# Sixteen-residue windows aside: reading an antibody interface on a prophage protein

The target is a prophage protein from Methylococcales, possibly just one domain of it: MNKKPCAHEYLAATEFGQVVICKECGRVSLHLQDMSLQFSVESFIGVANTLNEAAGKIMATAQRKPTPPSLKIVKH

The starting binder is an antibody Fv: VH: EVQLQESGAELVRPGTSVKMSCKAAGYTFTNDFMGWVKQRPGHGLEWIGDIFLSSGRVNYNEKFKGKATLTADTSSSTAYMQLSSLTSEDSALYYCARTSVSSGPNFAYWGQGTLVTVSA VL: DIVMTQSPASLSASVGETVTITCRASENIDIFLTWYQQKQGKSPQLLVYNADNLAEGVPSRFSGSGSGTQFSLKINSLQPEDFGSYYCQHRNISSMTFGTGTKLEIK

Predicted starting complex, target first:
């Protein structure tokens, strides 16, 4: 009955998804193609740090082990 | 102030193709969509598609698949749309539009429009 | 596909009046409804996003409301520069749909 819609501001929008924050309650929503996830601000920041650490390791591994199709030996 | 500068008006014959451009001025690299919107009198606004400028990934309105081809050159901040197999139904004003950080996936900046006239 | 239907298709009003334009979505779109304003002979401009957030520089006489399938744009105390066309819009990651449009004319 006292349903004021939560005013949502965009924190990010890319081709992979969008992130909004409700200014009234502070809830953060991540919207992907087929799902939405909700977080507290603290939890969202924690998840973002986890994802960033994982992405960093993926990028470092790709740079360390280039494998050209014509060579058996790879520079590190 | 962000400005999108679209290429000039086109008068073309049926069955041909046209390629138009949209250049962002005063606005440099962000992860944004550049979209294209068709407007004919009596038909309102129709979304054609958009391209994510940093990756080149494109979304198309199904109605325009095979008709429109979207590309971009991120080094010059220029997006392009090619329309193929033109018919009189393609005569319209074509806007480019760009998202911003605060607008999320919504079009915050719009070009002036490129008028395409398809005439036998 | 989601269909966005606006009403009325057109209306006439005088400077100083208050008007309301509505937009109906064919399915639940939560709060993800956007309004654009297009003045005669000009490009569209972002007016409201996420149902009730005014875009930068938009006067406070504009307000948006709604959620789910029913949304409204209200213009208090119309000014001469408010006449033109208004479009609602919904977008998900891969697609975008504009409403049918509402033309606001001076009486």
């Amino acid at each position: 009955m006292n349903k004021k819609p939560c005013a949502h501001e965009y924190l990010a929008a890319t081709e992979f998804g969008q992130v909004v924050i409700c200014k009234e309650c502070g809830r953060v929503s991540l919207h992907l193609q087929d799902m939405s996830l909700q977080f507290s601000v603290e939890s969202f920041i924690g998840v973002a740090n986890t994802l960033n650490e994982a992405a960093g390791k993926i990028m470092a591994t790709a740079q360390r082990k280039p494998t050209p199709p014509s060579l058996k030996i790879v520079k590190h | 102030e962000v400005q999108l500068q679209e290429s000039g008006a086109e008068l073309v014959r049926p069955g041909t193709s046209v390629k138009m451009s949209c250049k962002a001025a005063g606005y440099t690299f962000t992860n944004d969509f550049m979209g294209w919107v068709k407007q004919r009198p009596g038909h309102g606004l129709e979304w054609i598609g958009d391209i994510f400028l940093s990756s080149g990934r494109v979304n198309y309105n199904e109605k325009f698949k095979g008709k429109a081809t979207l590309t971009a050159d991120t080094s010059s901040s220029t997006a392009y749309m090619q329309l193929s197999s033109l018919t009189s139904e393609d005569s319209a004003l074509y806007y480019c539009a760009r998202t911003s950080v605060s607008s999320g996936p919504n079009f915050a900046y719009w070009g002036q429009g490129t008028l395409v006239t398809v005439s036998a | 596909d989601i269909v966005m239907t606006q009403s009325p298709a057109s209306l006439s009003a005088s400077v100083g009046e208050t008007v309301t334009i509505t937009c109906r979505a064919s399915e639940n779109i939560d709060i993800f409804l956007t309004w654009y304003q297009q003045k005669q002979g000009k490009s569209p401009q972002l007016l409201v996003y996420n149902a009730d957030n005014l875009a930068e520089g938009v006067p406070s006489r504009f307000s948006g409301s709604g959620s789910g399938t029913q949304f409204s744009l209200k213009i208090n105390s119309l000014q001469p520069e408010d006449f033109g066309s208004y479009y609602c819009q919904h977008r998900n990651i891969s697609s975008m749909t504009f409403g049918t449009g509402t033309k606001l004319e001076i009486k």

Each chain is numbered sequentially. Binder residues carry VH or VL, and residues without a chain label belong to the target.

The site combines strand residues, including H8, E9, Y10, V20, H31 and L32, with loop residues such as P5, E15 and Q33. At the start, VH F33 and VH F52 rest against T14 and E15, while VL N50 hydrogen-bonds to Y10 and the H8 backbone. VL I93 lies across E15 to G17, L32 and Q33.

Every structure and binding outcome here is a prediction, with no affinity measurement behind it. Each mutant is compared with the parent sequence, meaning the best design so far.

## 1. What does VL D30Y + I31S do?

In CDR-L1, VL D30 has no steady contact, while VL I31 leans on H8.

Prediction: The modelled interaction gets weaker, and the parent stays. The mutant cannot be placed reliably, so its contacts are unknown. Serine may offer H8 too little nonpolar surface, though the tyrosine could also be responsible.

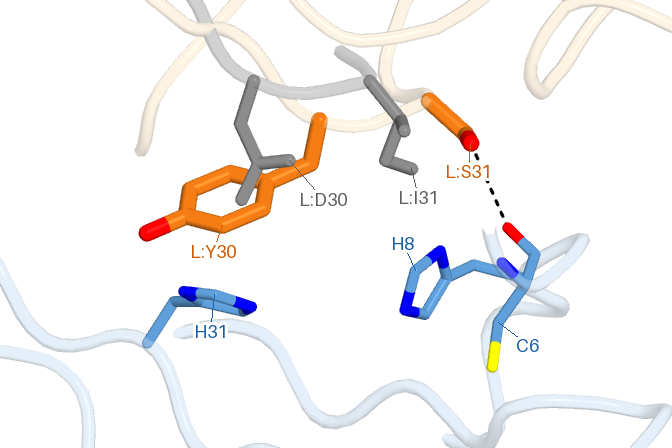
VL D30Y + I31S near C6, H8 and H31, with old side chains gray, new ones orange and target residues blue. The close-ups each come from a single predicted structure, whose polar contacts are dashed; the discussion ignores those that don't recur across predictions.

## 2. How does VH S55T + S103L fare?

VH S55 in CDR-H2 hydrogen-bonds to E15, and VH S103 in CDR-H3 grazes Y10.

Prediction: The pair is expected to hurt and is dropped. No dependable pose emerges. Threonine keeps a hydroxyl, but its branching or the leucine's bulk may fit poorly.

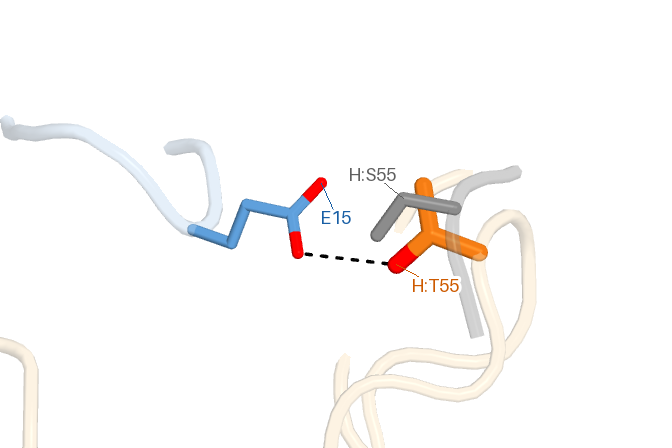
VH S55T beside E15.

## 3. What happens with VH S102K + VL D52W?

VH S102 brushes Y10, and VL D52 in CDR-L2 only skims P5.

Prediction: The modelled interaction gets stronger, and this becomes the parent sequence. VL W52 settles against P5, a familiar pairing of aromatic ring and proline. VH K102 lightly touches E9 and Y10, where its charge may complement the glutamate. Either mutation could explain the gain.

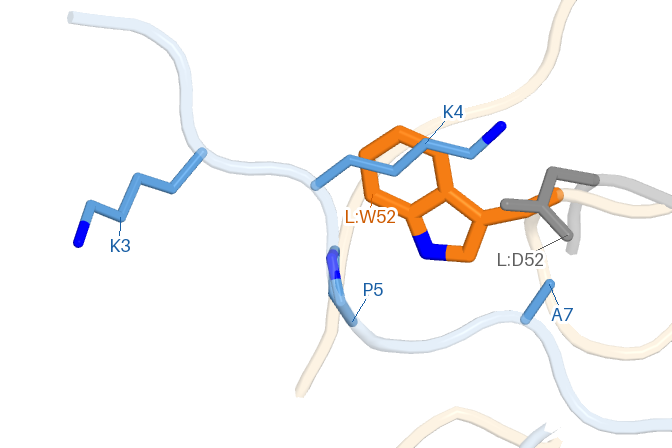
VL D52W with K3, K4, P5 and A7.

## 4. What about VH S103V + VL Y49R?

VH S103 has only slight contact with Y10. VL Y49, a framework residue, lies against Y10 and hydrogen-bonds to E9.

Prediction: These mutations are predicted to destabilize the complex and are discarded. The binding geometry is uncertain. Arginine could in principle pair with E9, but probably replaces the ring against Y10 poorly.

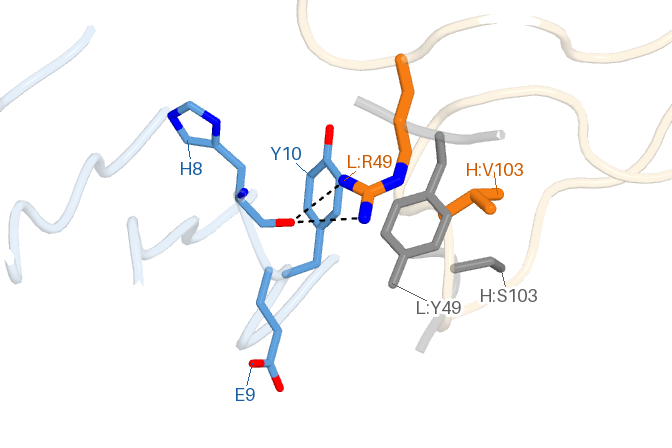
VL Y49R + VH S103V around H8, E9 and Y10.

## 5. Where does VH P105A + VL F32H lead?

VH P105 sits against Y10, and VL F32 against V20 and H31.

Prediction: The modelled interaction gets much weaker, with no trustworthy pose, so the parent stands. Alanine may loosen CDR-H3, while histidine brings polarity to a partly nonpolar patch.

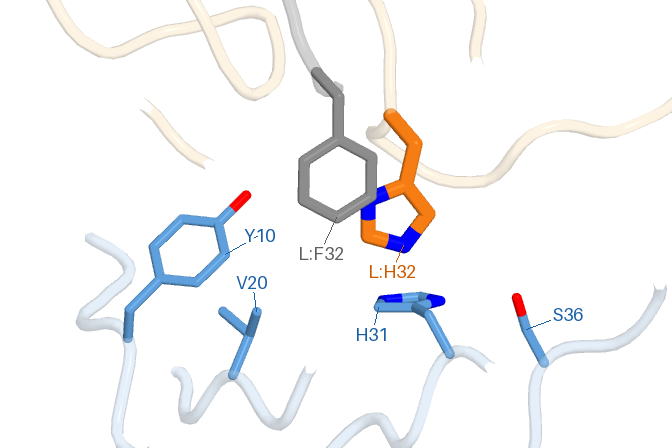
VL F32H among Y10, V20, H31 and S36.

## 6. What comes of VH S54A + VL S94P?

VH S54 makes no lasting contact, and VL S94 in CDR-L3 just reaches Q33.

Prediction: Modelled binding is about the same, and the parent is kept. Both new residues behave like the old ones, as suits peripheral positions. Elsewhere, VH P105 gains contact with A13 and VL I93 loses L32.

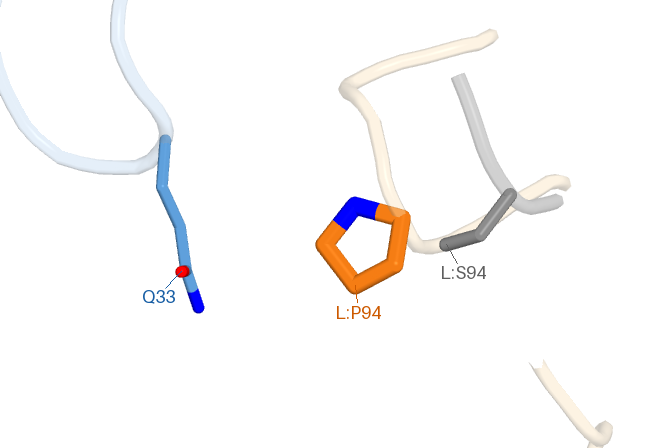
VL S94P next to Q33.

## 7. How does VH R57H + VL I31F compare?

VH R57 rests against E15, and VL I31 against H8.

Prediction: The pair is expected to help, and both mutations carry forward. VH H57 keeps the E15 contact, VL F31 spans H8 and V20, and VH P105 picks up A13. The larger ring's reach is a plausible reason, though its effect is not separated from the histidine's.

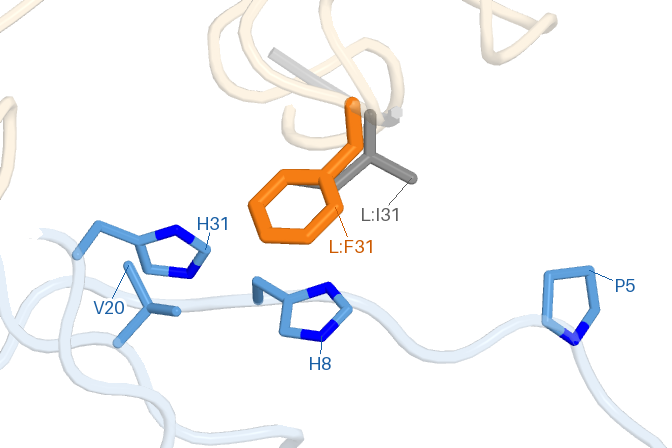
VL I31F with P5, H8, V20 and H31.

## 8. What does VL Y49W + N53A change?

VL Y49 contacts E9 and Y10, hydrogen-bonding to E9. VL N53 hydrogen-bonds to the H8 backbone.

Prediction: The mutant is predicted to destabilize the complex substantially and is set aside. VL W49 retains Y10 but loses E9, and VL A53 has no steady partner. A new contact between VL I93 and E15 apparently cannot offset the lost hydrogen bonds along this strand.

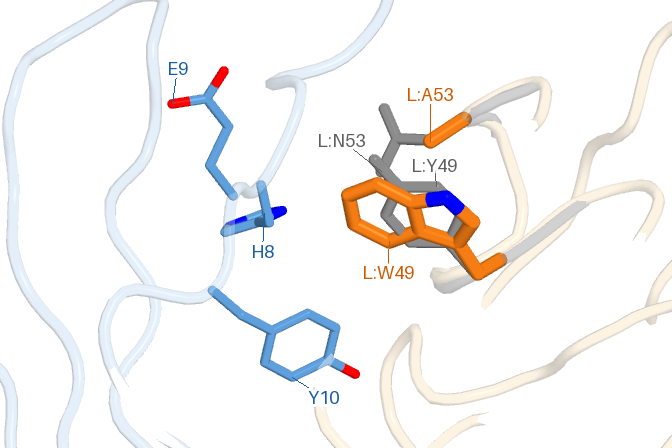
VL Y49W + N53A near H8, E9 and Y10, with the old binder overlaid on the new pose.

## 9. What follows from VL N53H + S94N?

VL N53 bonds to the H8 backbone, while VL S94 grazes Q33.

Prediction: The modelled interaction gets weaker, leaving the parent in place. VL H53 merely brushes H8 and E9, and VL N94 still only skims Q33. VL Y49 also loses E9, and VH P105 loses A13. Histidine seems unable to reproduce the amide's hydrogen-bond geometry.

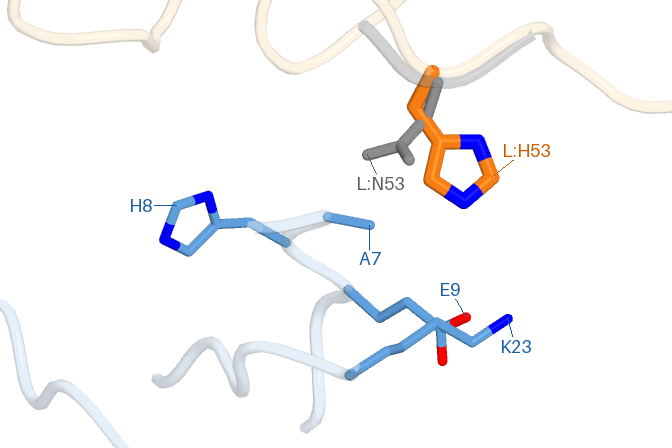
VL N53H beside A7, H8, E9 and K23.

## 10. What is the effect of VH S55V + G104F?

VH S55 hydrogen-bonds to E15, and VH G104 lightly touches Y10 and A13.

Prediction: This is expected to hurt badly and is not retained. The model finds no convincing arrangement. Valine lacks the hydroxyl for E15, and phenylalanine may crowd a space suited to glycine.

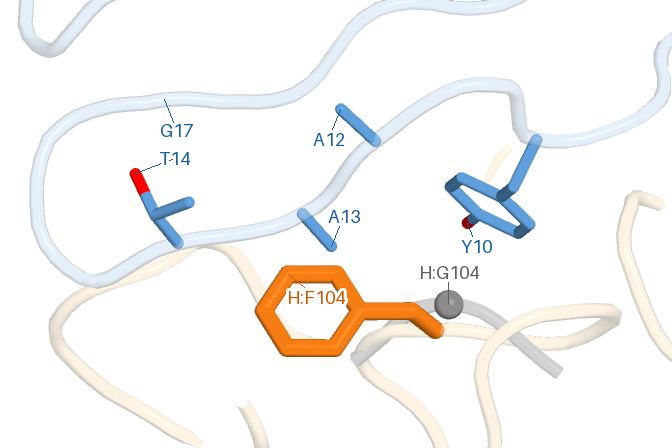
VH G104F near Y10, A13 and T14, with the mutant overlaid on the parent's pose.

## 11. How does VH N106F + VL F32Y turn out?

VH N106 hydrogen-bonds to Y10, and VL F32 lies against H31.

Prediction: The pair is predicted to destabilize the complex, so the parent continues. VL Y32 touches Y10, V20 and H31 and hydrogen-bonds to H31. VL I93 also reaches H31, and VL S94 bonds to Q33. However, VH F106 touches Y10 without a hydrogen bond, and both VL Y49 and VL N50 lose Y10. Disrupting that cluster probably outweighs the additions.

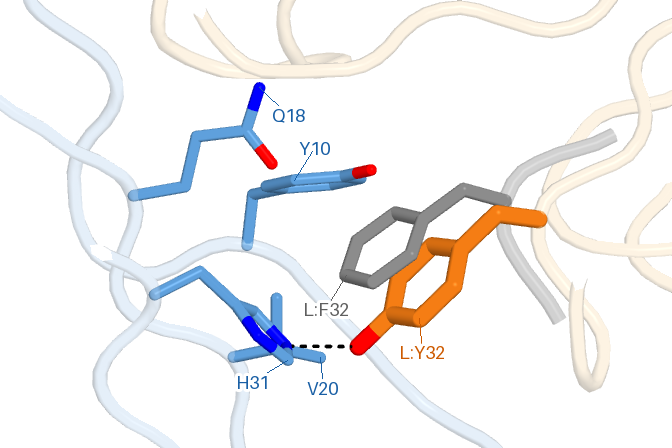
VL F32Y among Y10, Q18, V20 and H31.

## 12. What happens with VL F31I + S94D?

VL F31 covers H8 and V20, and VL S94 sits at the fringe of Q33.

Prediction: The modelled interaction gets weaker, and neither mutation is kept. VL I31 holds H8 but loses V20, while VL D94 remains marginal. Shorter reach is the likelier cause, although the added charge may matter.

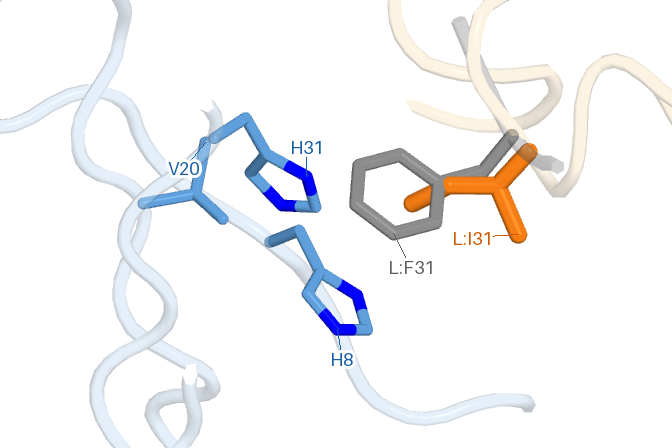
VL F31I with H8, V20 and H31.

## 13. What does VH K102R + G104Y do?

VH K102 brushes E9 and Y10, and VH G104 brushes Y10 and A13.

Prediction: The modelled interaction gets far weaker, and the parent remains. No reliable pose is found. Arginine preserves the charge, so suspicion falls on another large ring replacing the glycine.

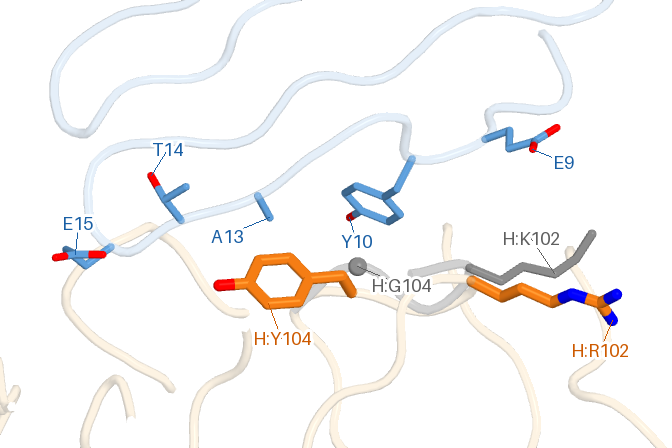
VH K102R + G104Y near E9, Y10, A13, T14 and E15.

## 14. How does VH S103G + VL F31V fare?

VH S103 skims Y10, while VL F31 contacts H8 and V20.

Prediction: These mutations are expected to hurt and are left behind. VH G103 still skims Y10, but VL V31 reaches only H8. VL N50 gains packing against H8, and VL W52 against K4. As with isoleucine, losing V20 may be the cost.

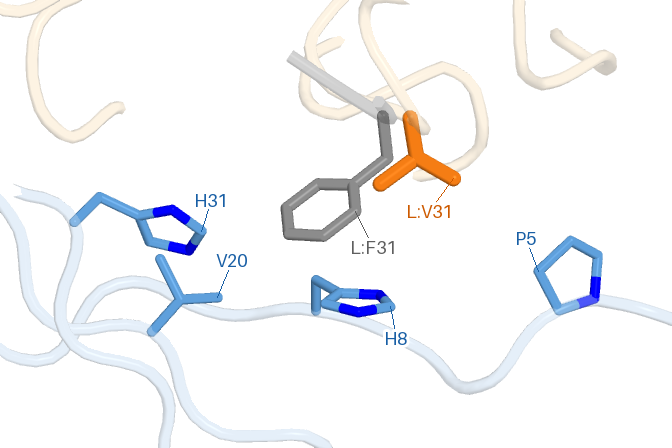
VL F31V beside P5, H8, V20 and H31.

## 15. What about VH S103R + VL Y49P?

VH S103 lies at the edge of Y10. VL Y49 touches Y10 and E9 and bonds to the latter.

Prediction: The pair is predicted to destabilize the complex severely and is dropped. Its placement is unresolved. Proline removes both ring and hydroxyl and may distort the framework, while arginine may crowd CDR-H3.

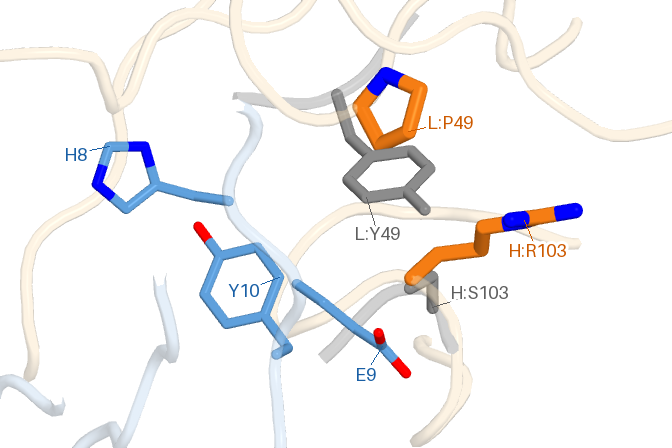
VL Y49P + VH S103R around H8, E9 and Y10.

## 16. What comes of VL W52N + N92Y?

VL W52 rests against P5, and VL N92 in CDR-L3 grazes Q18.

Prediction: The modelled interaction gets stronger, and both mutations are adopted. VL N52 trades P5 for a hydrogen bond to the C6 backbone. VL Y92 lies against H31 and bonds to the L32 backbone. VL S94 gains a bond to Q33, while VL I93 loses F16. The new hydrogen bonds plausibly drive the gain, but neither mutation is tested alone.

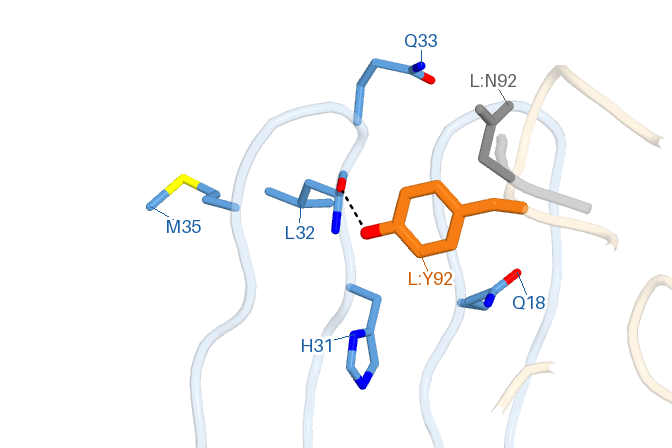
VL N92Y among Q18, H31, L32, Q33 and M35.

## What this target wants

Mutant 16 is the best design overall, carrying VH R57H + S102K and VL I31F + D52N + N92Y: VH: EVQLQESGAELVRPGTSVKMSCKAAGYTFTNDFMGWVKQRPGHGLEWIGDIFLSSGHVNYNEKFKGKATLTADTSSSTAYMQLSSLTSEDSALYYCARTSVKSGPNFAYWGQGTLVTVSA VL: DIVMTQSPASLSASVGETVTITCRASENIDFFLTWYQQKQGKSPQLLVYNANNLAEGVPSRFSGSGSGTQFSLKINSLQPEDFGSYYCQHRYISSMTFGTGTKLEIK

Its predicted binding is far better than the starting design's, and confidence in its modelled interface is moderate.

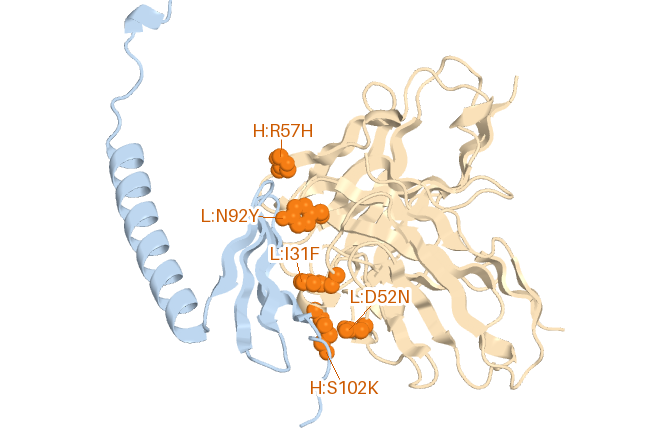
The final complex, with the target pale blue, the binder pale orange and side chains that differ from the start as orange spheres.

Because mutations came in pairs, preferences at single positions are inferences. The predictions favor an intact cluster around Y10: tyrosine at VL 49, which also bonds to E9, proline at VH 105, and asparagines at VL 50 and VH 106. They also favor side chains that hydrogen-bond to the target's backbone, with VL N52 at C6, VL N50 and VL N53 at H8, and VL Y92 at L32.

Aromatic rings suit the H8, V20 and H31 surface, through VL F31, VL F32 and VL Y92. Around T14 and E15, the favored design keeps VH F33, VH F52 and the hydroxyl of VH S55, with histidine accommodated at VH 57.

The predictions argue against smaller side chains at VL 31, replacing VL Y49 or VL N53, and adding bulk at VH 103 or especially VH 104. New contacts appear to be a poor trade when they cost the hydrogen bonds around H8, E9 and Y10.